# Reshaping a minibinder for a PqqD family protein

The target is a PqqD family protein from Priestia megaterium: MNFQTSQNVVFTETDGEAVVLDIESGIYFGLDEVGVDIWKLIEQHGSSDKVKKNMLKMYDVQEEVLEVQLHTFLESLLEKGLITSV

The starting binder is a 66-residue minibinder: MLSEFSEKERKEIRKLFKEQGIEEEIEKFLSGLSPEEKSEIIKRIQSRLLKALKAFRKLRKKAKKQ

Computed backbone of the complex, before any changes:
């Protein structure tokens, strides 16, 4: 699946954590280090498959576990309107 | 995996957002300003978000020590 970050989002990061804020809705989301990595990979690649492949290089995790967790996280971002499907 | 802030953490950082005047800047952004004015507001919002996040992280560190 292909995604992009919303045009209305302001992203601010320090020390591996971040807040993303949708200016139009006022909805915001706090990201820990893993969430920041996923967010940046969405921005760079836009493909959930490429995000997964890069995450497997970065973390010692089984692919099946990552697939489930990544899917859950992406669904949460979609639900909040912070990313959109393309 | 843990990728998002808890409900308690969201309440804390929302309080810090109010202290930084972020809601007022959002209202200005939505008021139909020129692209250049909107760009300046986005820069201010980003700067204020950073200050709020740093303050939040400092508070969280103190809470963990207790």
């Amino acid at each position: 699946m292909n995604f992009q970050t919303s045009q209305n989002v302001v992203f601010t990061e320090t020390d591996g954590e971040a807040v993303v804020l949708d200016i139009e809705s006022g909805i915001y989301f706090g990201l820990d280090e893993v969430g920041v990595d996923i967010w940046k990979l969405i921005e760079q690649h836009g493909s959930s498959d490429k995000v997964k492949k890069n995450m497997l290089k970065m973390y010692d995790v089984q692919e099946e576990v990552l697939e489930v967790q990544l899917h859950t996280f992406l669904e949460s971002l979609l639900e909040k309107g912070l990313i959109t499907s393309v | 995996m843990l990728s998002e802030f808890s409900e308690k953490e969201r309440k804390e950082i929302r309080k810090l957002f109010k202290e930084q005047g972020i809601e007022e800047e959002i209202e200005k952004f939505l008021s139909g300003l020129s692209p250049e004015e909107k760009s300046e507001i986005i820069k201010r919002i980003q700067s204020r978000l950073l200050k709020a996040l740093k303050a939040f992280r400092k508070l969280r560190k103190k809470a963990k020590k207790q």

The site spans target strands carrying Val10, Thr12, Val19, Leu21 and Tyr28, nearby loops, and a helical patch around Phe73. The binder meets it with an N-terminal loop and three helices. All structures and binding effects here come from computer prediction, and none is measured. Each candidate adds mutations to the baseline, the best design so far.

## p.Phe5Tyr/p.Gln46Met

Binder loop residue Phe5 lies against target Gly30, their backbones hydrogen-bonded. Gln46, in helix 3, touches target Val10 and hydrogen-bonds with Phe11 and Thr12. Is this candidate predicted to bind more tightly or more loosely than the baseline?

More loosely, with no reliable bound structure. Methionine cannot reproduce glutamine's side-chain bond to the Phe11 backbone, a possible cause, though Tyr5 may contribute.

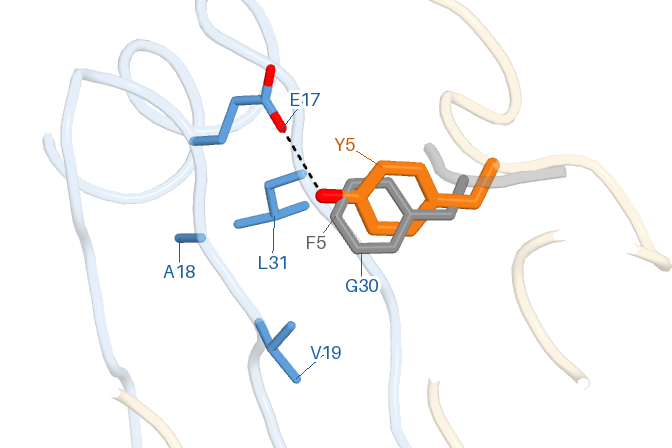
The p.Phe5Tyr site near target Val19, Gly30 and Leu31, with the old side chain gray, the new one orange and target residues blue. These views use one predicted model apiece and draw its polar contacts as dashes; the text goes by what most predictions agree on, which may be fewer bonds.

## p.Phe5Leu/p.Leu49Lys

Binder Phe5 contacts target Gly30, while Leu49 in helix 3 nestles against target Val10, Thr12 and Leu21. Could these mutations cost the binder some predicted grip?

Yes, a great deal, and its placement becomes uncertain. Lysine probably brings charge into a largely nonpolar patch.

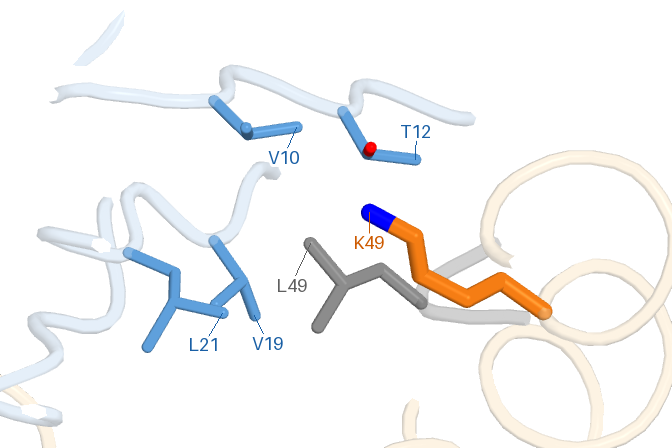
The p.Leu49Lys variant overlaid on the baseline pose, with target Val10, Thr12, Val19 and Leu21.

## p.Phe5Tyr/p.Phe17Pro/p.Ile26Asn/p.Leu50His

Besides Phe5 on target Gly30, this changes Phe17 (helix 1) on target Tyr28, Ile26 (helix 2) on target Leu21 and Ile23, and Leu50 (helix 3) on target Thr12 and Thr14. Is stronger binding expected?

No, predicted binding weakens and the binder shifts. Tyr5 spreads over target Val19 and Tyr28 through Gly30, and His50 hydrogen-bonds to target Thr12. However, Pro17 loses target Tyr28 and Asn26 loses Leu21. Lost nonpolar contact and a proline within a helix may outweigh the gains.

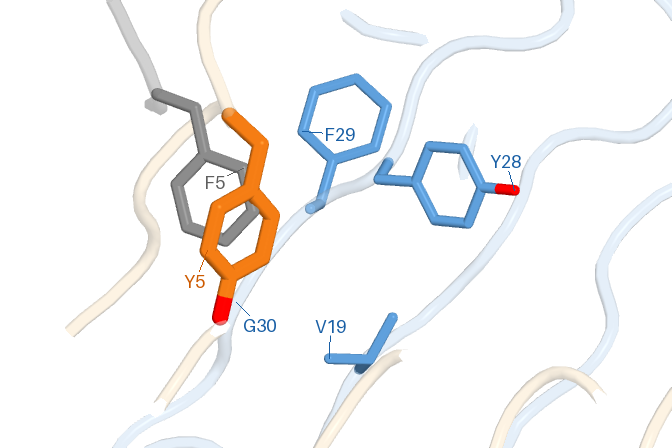
The p.Phe5Tyr site by target Val19, Tyr28, Phe29 and Gly30, with the old binder overlaid on the new pose.

## p.Gln46Leu/p.Lys54Leu

In binder helix 3, Gln46 hydrogen-bonds with target Phe11 and Thr12, whereas Lys54 only grazes target Thr14. Is the modelled binding tighter or looser?

Far looser, with no dependable pose. Since Lys54 makes so little contact, losing the glutamine's polar tip is the likelier cause.

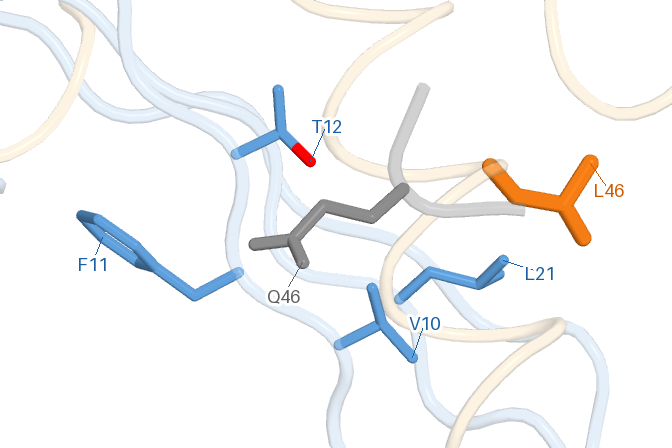
The p.Gln46Leu variant overlaid on the baseline pose, with target Val10, Phe11, Thr12 and Leu21.

## p.Phe29Trp/p.Arg60Leu

Binder Phe29 in helix 2 rests on target Ile23, and Arg60 in helix 3 forms a salt bridge with target Glu17. Might the computed grip suffer?

Yes, it loosens. Trp29 keeps target Ile23 and adds Asn8, but Leu60 has no lasting contact and binder Leu50 leaves target Thr14. The extra ring surface seems not to repay the missing charge pair.

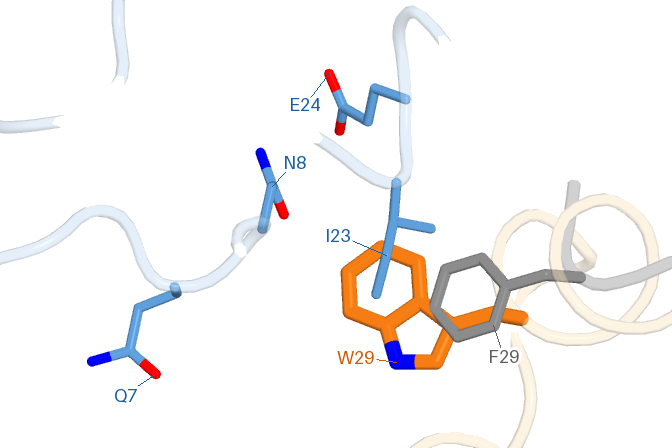
The p.Phe29Trp site beside target Gln7, Asn8, Ile23 and Glu24.

## p.Ile13Pro/p.Arg60Tyr

Binder Ile13 in helix 1 leans on target Tyr28, and Arg60 pairs with target Glu17. Does this candidate bring stronger predicted binding?

No, it is much weaker, and the pose is unresolved. Proline may disrupt helix 1, while tyrosine offers the glutamate no positive charge.

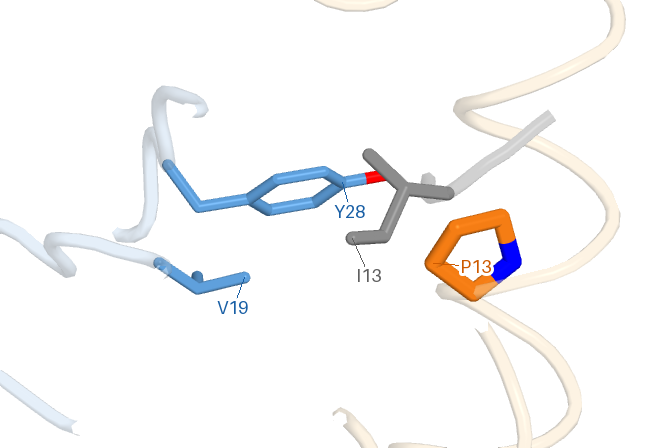
The p.Ile13Pro site near target Val19 and Tyr28.

## p.Ser3Arg/p.Leu49Arg

Binder loop residue Ser3 hydrogen-bonds with target Asp32 and touches Phe73. Binder Leu49 covers target Val10, Thr12 and Leu21. Should we expect a tighter or a looser complex?

A far looser one is predicted, without a trustworthy arrangement. Like lysine, arginine at 49 probably resists burial against nonpolar side chains, though Arg3 could also matter.

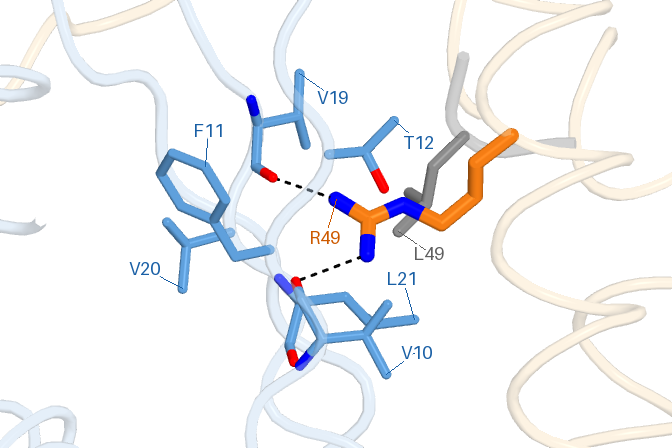
The p.Leu49Arg site with target Val10, Thr12, Val19 and Leu21.

## p.Ser3Lys/p.Phe17Lys/p.Ile26Trp/p.Arg60Gln

Binder Ser3 bonds with target Asp32, Phe17 touches target Tyr28, Ile26 meets target Leu21 and Ile23, and Arg60 pairs with target Glu17. Could replacing all four reduce the predicted grip?

Yes, severely, and no convincing pose emerges. An aromatic contact and a salt bridge disappear together, and tryptophan may crowd its neighbours, so no single cause stands out.

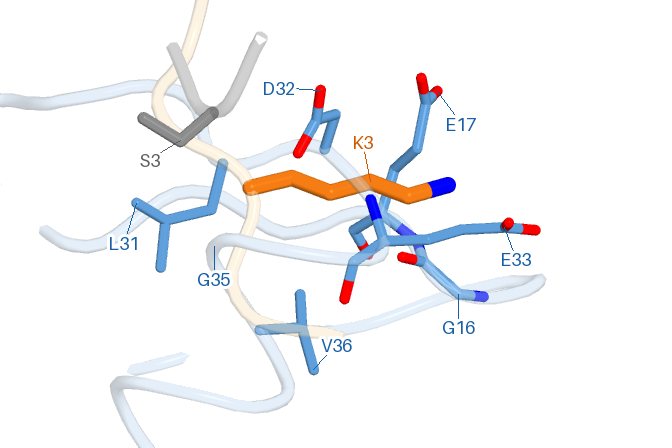
The p.Ser3Lys variant overlaid on the baseline pose, near target Glu17, Leu31, Asp32 and Glu33.

## p.Ile13Val/p.Phe17Trp

Binder Ile13 and Phe17 both press on target Tyr28 from helix 1. Does shrinking one and enlarging the other strengthen modelled binding?

No, it weakens. Trp17 reaches target Val19 and Leu21 as well as Tyr28, but Val13 falls out of regular contact. Position 13 may need more reach than valine provides.

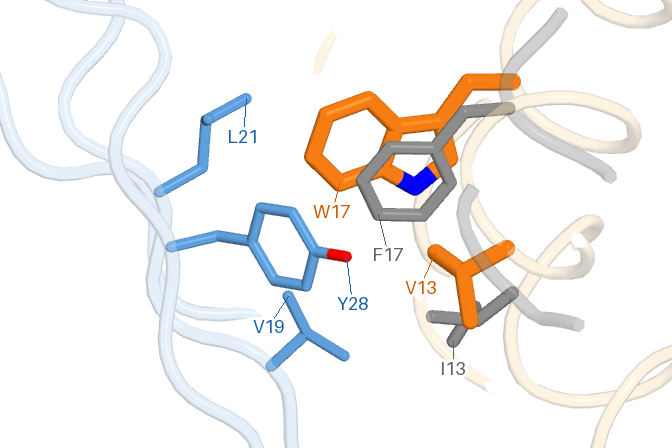
The p.Ile13Val/p.Phe17Trp sites with target Val19, Leu21 and Tyr28.

## p.Ser3Tyr/p.Ile13Phe

Binder Ser3 contacts target Asp32 and Phe73, and Ile13 contacts target Tyr28. With rings at both positions, is the predicted hold tighter or looser?

Tighter, and this candidate becomes the baseline. Tyr3 lies along target Gly30, Leu31 and Asp32, bonding backbone to backbone with Gly30, while binder Met1 takes over the bonds to Asp32. Phe13 spans target Val19 and Tyr28. Broader coverage plausibly compensates for binder Arg10 leaving target Tyr28 and Gln46 losing its bond with target Thr12.

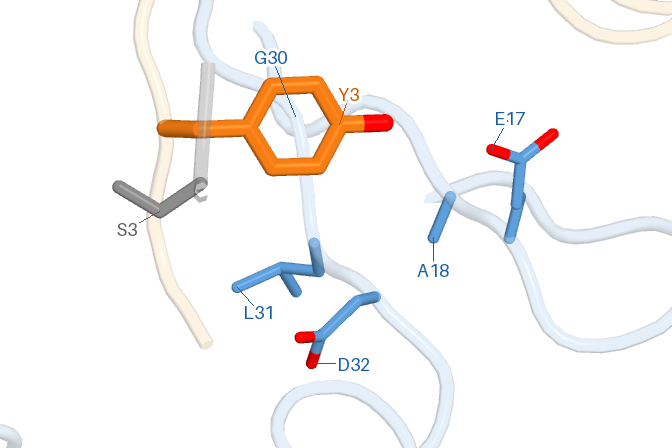
The p.Ser3Tyr site by target Gly30, Leu31 and Asp32, with the old binder overlaid on the new pose.

## p.Phe29Tyr/p.Ile42Lys

Binder Phe29 now touches target Asn8 and Ile23. Ile42, in helix 3, just brushes target Gln7, Val10 and Ile23. Could more polar side chains cost some computed grip?

No, the grip tightens, and both mutations join the baseline. Tyr29 keeps target Ile23 and hydrogen-bonds to Asn8. Lys42 lies on target Val10 and bonds to the Gln7 backbone. Each seems to suit this edge by combining a nonpolar body with a polar tip.

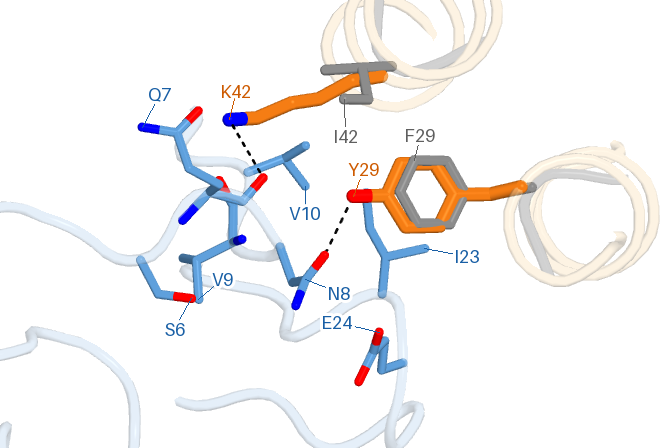
The p.Phe29Tyr/p.Ile42Lys sites with target Gln7, Asn8, Val10 and Ile23.

## p.Gln46Lys/p.Leu53Phe

Binder Gln46 touches target Val10 and bonds to the Phe11 backbone. Further along helix 3, Leu53 meets target Thr12, Glu13, Thr14 and Val19. Is stronger binding predicted?

No, weaker. Phe53 covers target Thr14, Glu17, Ala18 and Val19, while Lys46 keeps Val10 but loses the hydrogen bond. Every replacement of Gln46 so far removes its amide and fares worse, suggesting that this group matters.

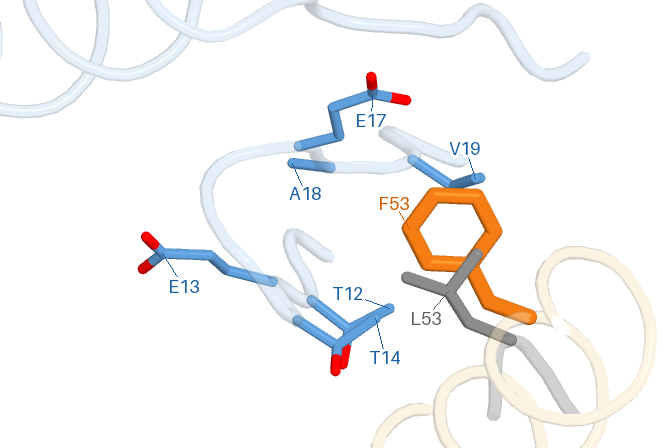
The p.Leu53Phe site with target Thr12, Thr14, Glu17, Ala18 and Val19.

## p.Glu4Lys/p.Arg60Leu

Binder loop residue Glu4 rests on target Phe29, and Arg60 pairs with target Glu17. Is this candidate modelled as a tighter or a looser binder?

Looser. Neither new side chain holds a contact, and binder Leu2 and Phe5 lose some of theirs. Beyond the missing salt bridge, Lys4 may be repelled by nearby target Lys80.

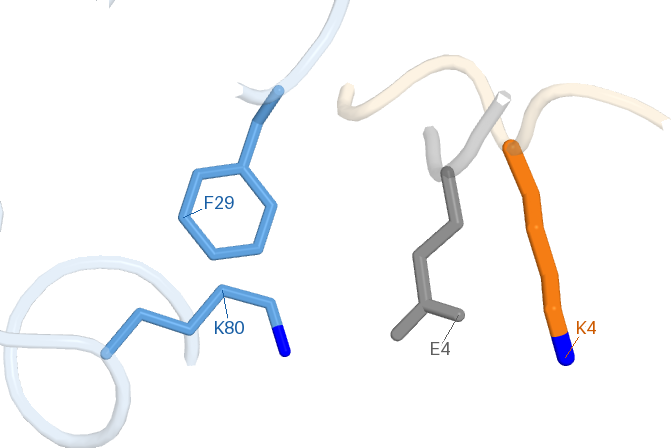
The p.Glu4Lys site beside target Phe29 and Lys80.

## p.Leu2Ile/p.Phe13Ala/p.Leu30Ala/p.Lys42Ala

Binder loop residue Leu2 sits among target Phe29, Leu31, Phe73, Leu77, Lys80 and Leu82. Phe13 covers target Val19 and Tyr28, Leu30 (helix 2) touches target Glu24, and Lys42 engages target Gln7 and Val10. Might the predicted grip slip?

Yes, sharply. Ile2 misses target Leu77 and Leu82, Ala13 loses Val19, Ala30 loses Glu24, and Ala42 gives up the Gln7 bond. The losses probably add up.

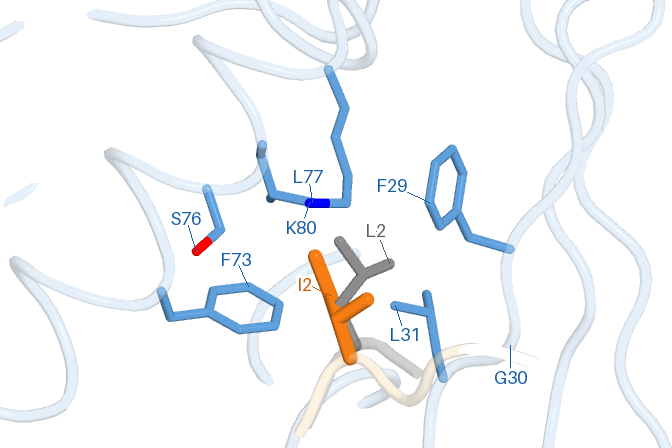
The p.Leu2Ile site among target Phe29, Leu31, Phe73, Leu77 and Lys80.

## p.Met1Trp/p.Phe13Val/p.Lys42Tyr/p.Gln46Ile

Binder Met1, starting the loop, bonds to target Asp32 and touches Gln69 and Phe73. Phe13 covers target Val19 and Tyr28, while Lys42 and Gln46 bond to the target backbone at Gln7 and Phe11. Does computed binding improve?

No, it drops steeply, leaving the pose in doubt. A smaller residue at 13 and changes to both hydrogen-bonding side chains are plausible causes, and Trp1 cannot be judged separately.

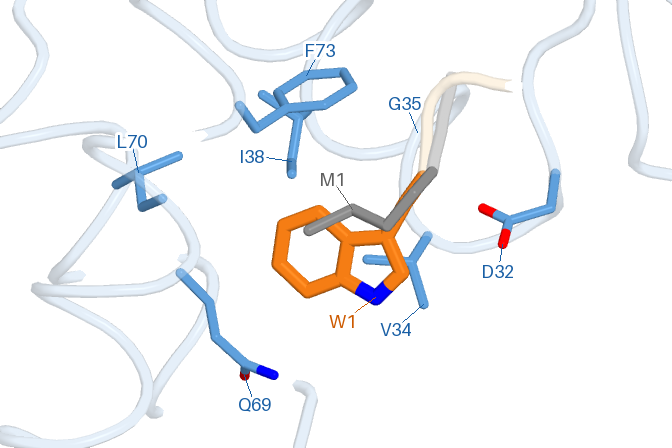
The p.Met1Trp site near target Asp32, Val34, Ile38, Gln69 and Phe73.

## p.Phe13Trp/p.Leu50His/p.Leu53Phe/p.Arg57Leu

Binder Phe13 covers target Val19 and Tyr28. In helix 3, Leu50 skims target Thr12 through Thr14, Leu53 contacts that stretch and Val19, and Arg57 forms salt bridges with target Asp15 and Glu17. Is the predicted binding tighter or looser?

Tighter, making this the baseline. Trp13 keeps both partners, His50 hydrogen-bonds to target Thr12, and Phe53 extends to target Glu17 and Ala18. These changes apparently offset the salt bridges that Leu57 surrenders. His50 and Phe53 each appear in an earlier, weaker candidate, so accompanying mutations evidently matter.

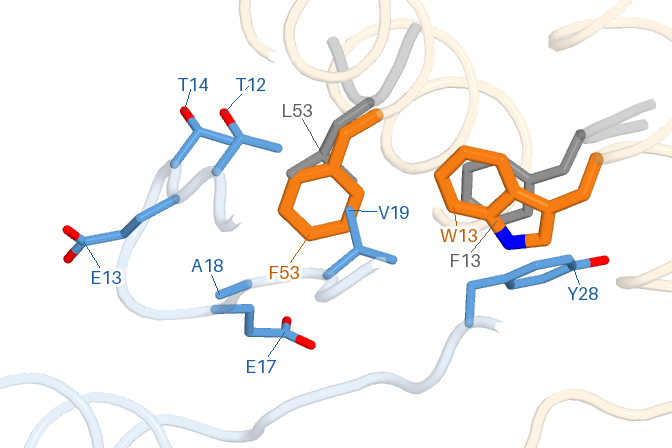
The p.Phe13Trp/p.Leu53Phe sites with target Thr12, Thr14, Glu17, Ala18, Val19 and Tyr28.

## p.Leu2Ala/p.Leu49Ile/p.His50Arg/p.Leu57Phe

Binder Leu2 fills the pocket by target Phe73 and Leu77. Leu49 covers target Thr12, Val19 and Leu21, His50 bonds to target Thr12, and Leu57 scarcely reaches target Thr14 and Glu17. Could this set cost predicted grip?

Yes, heavily. Ala2 retains only target Phe29 and Phe73, and Ile49 loses Val19. Arg50 bonds to the target Glu13 backbone instead, and Phe57 meets Asp15 and Glu17, but these contacts probably cannot offset the poorer nonpolar filling.

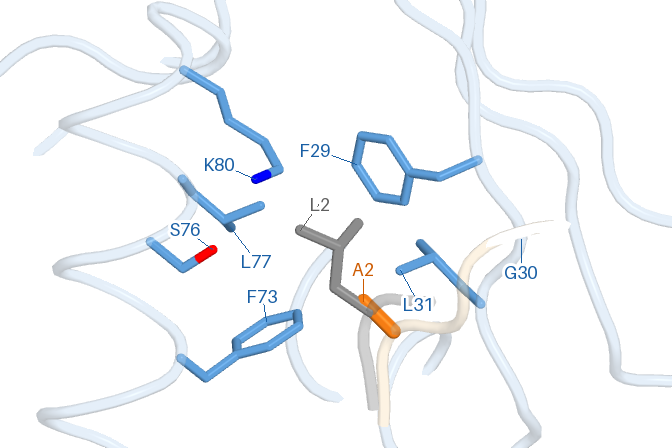
The p.Leu2Ala site among target Phe29, Leu31, Phe73, Leu77 and Lys80.

## What the predictions favor

The best design carries p.Ser3Tyr/p.Ile13Trp/p.Phe29Tyr/p.Ile42Lys/p.Leu50His/p.Leu53Phe/p.Arg57Leu. It is predicted to bind far better than the start, with a confidently modelled interface.

Its sequence is: MLYEFSEKERKEWRKLFKEQGIEEEIEKYLSGLSPEEKSEIKKRIQSRLHKAFKAFLKLRKKAKKQ

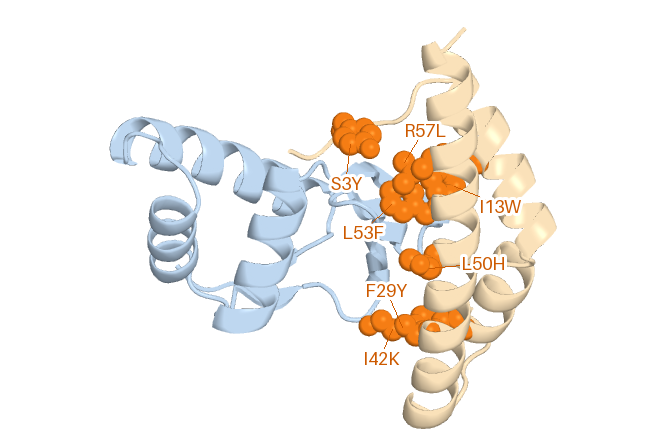
The final complex, with the target pale blue, the binder pale orange and side chains that differ from the start as orange spheres.

Mutations always come in groups here, so individual preferences are inferences. The predictions favor a binder loop whose backbone bonds to target Gly30 and Asp32, with Leu2 filling the nonpolar pocket, rings at 3 and 5, and Glu4 pairing with target Lys80. They favor a large aromatic at 13 over target Val19 and Tyr28, Leu49 against target Val19 and Leu21, and room for Phe53 by target Ala18.

Around these nonpolar contacts, they favor binder hydrogen bonds from Tyr29 to target Asn8, Lys42 to Gln7, Gln46 to Phe11 and His50 to Thr12, plus Arg60's salt bridge to target Glu17. Arg57's salt bridges appear dispensable. The predictions argue against charge at 49, small side chains at 2 or 13, proline in helix 1, and replacing Gln46 or Arg60.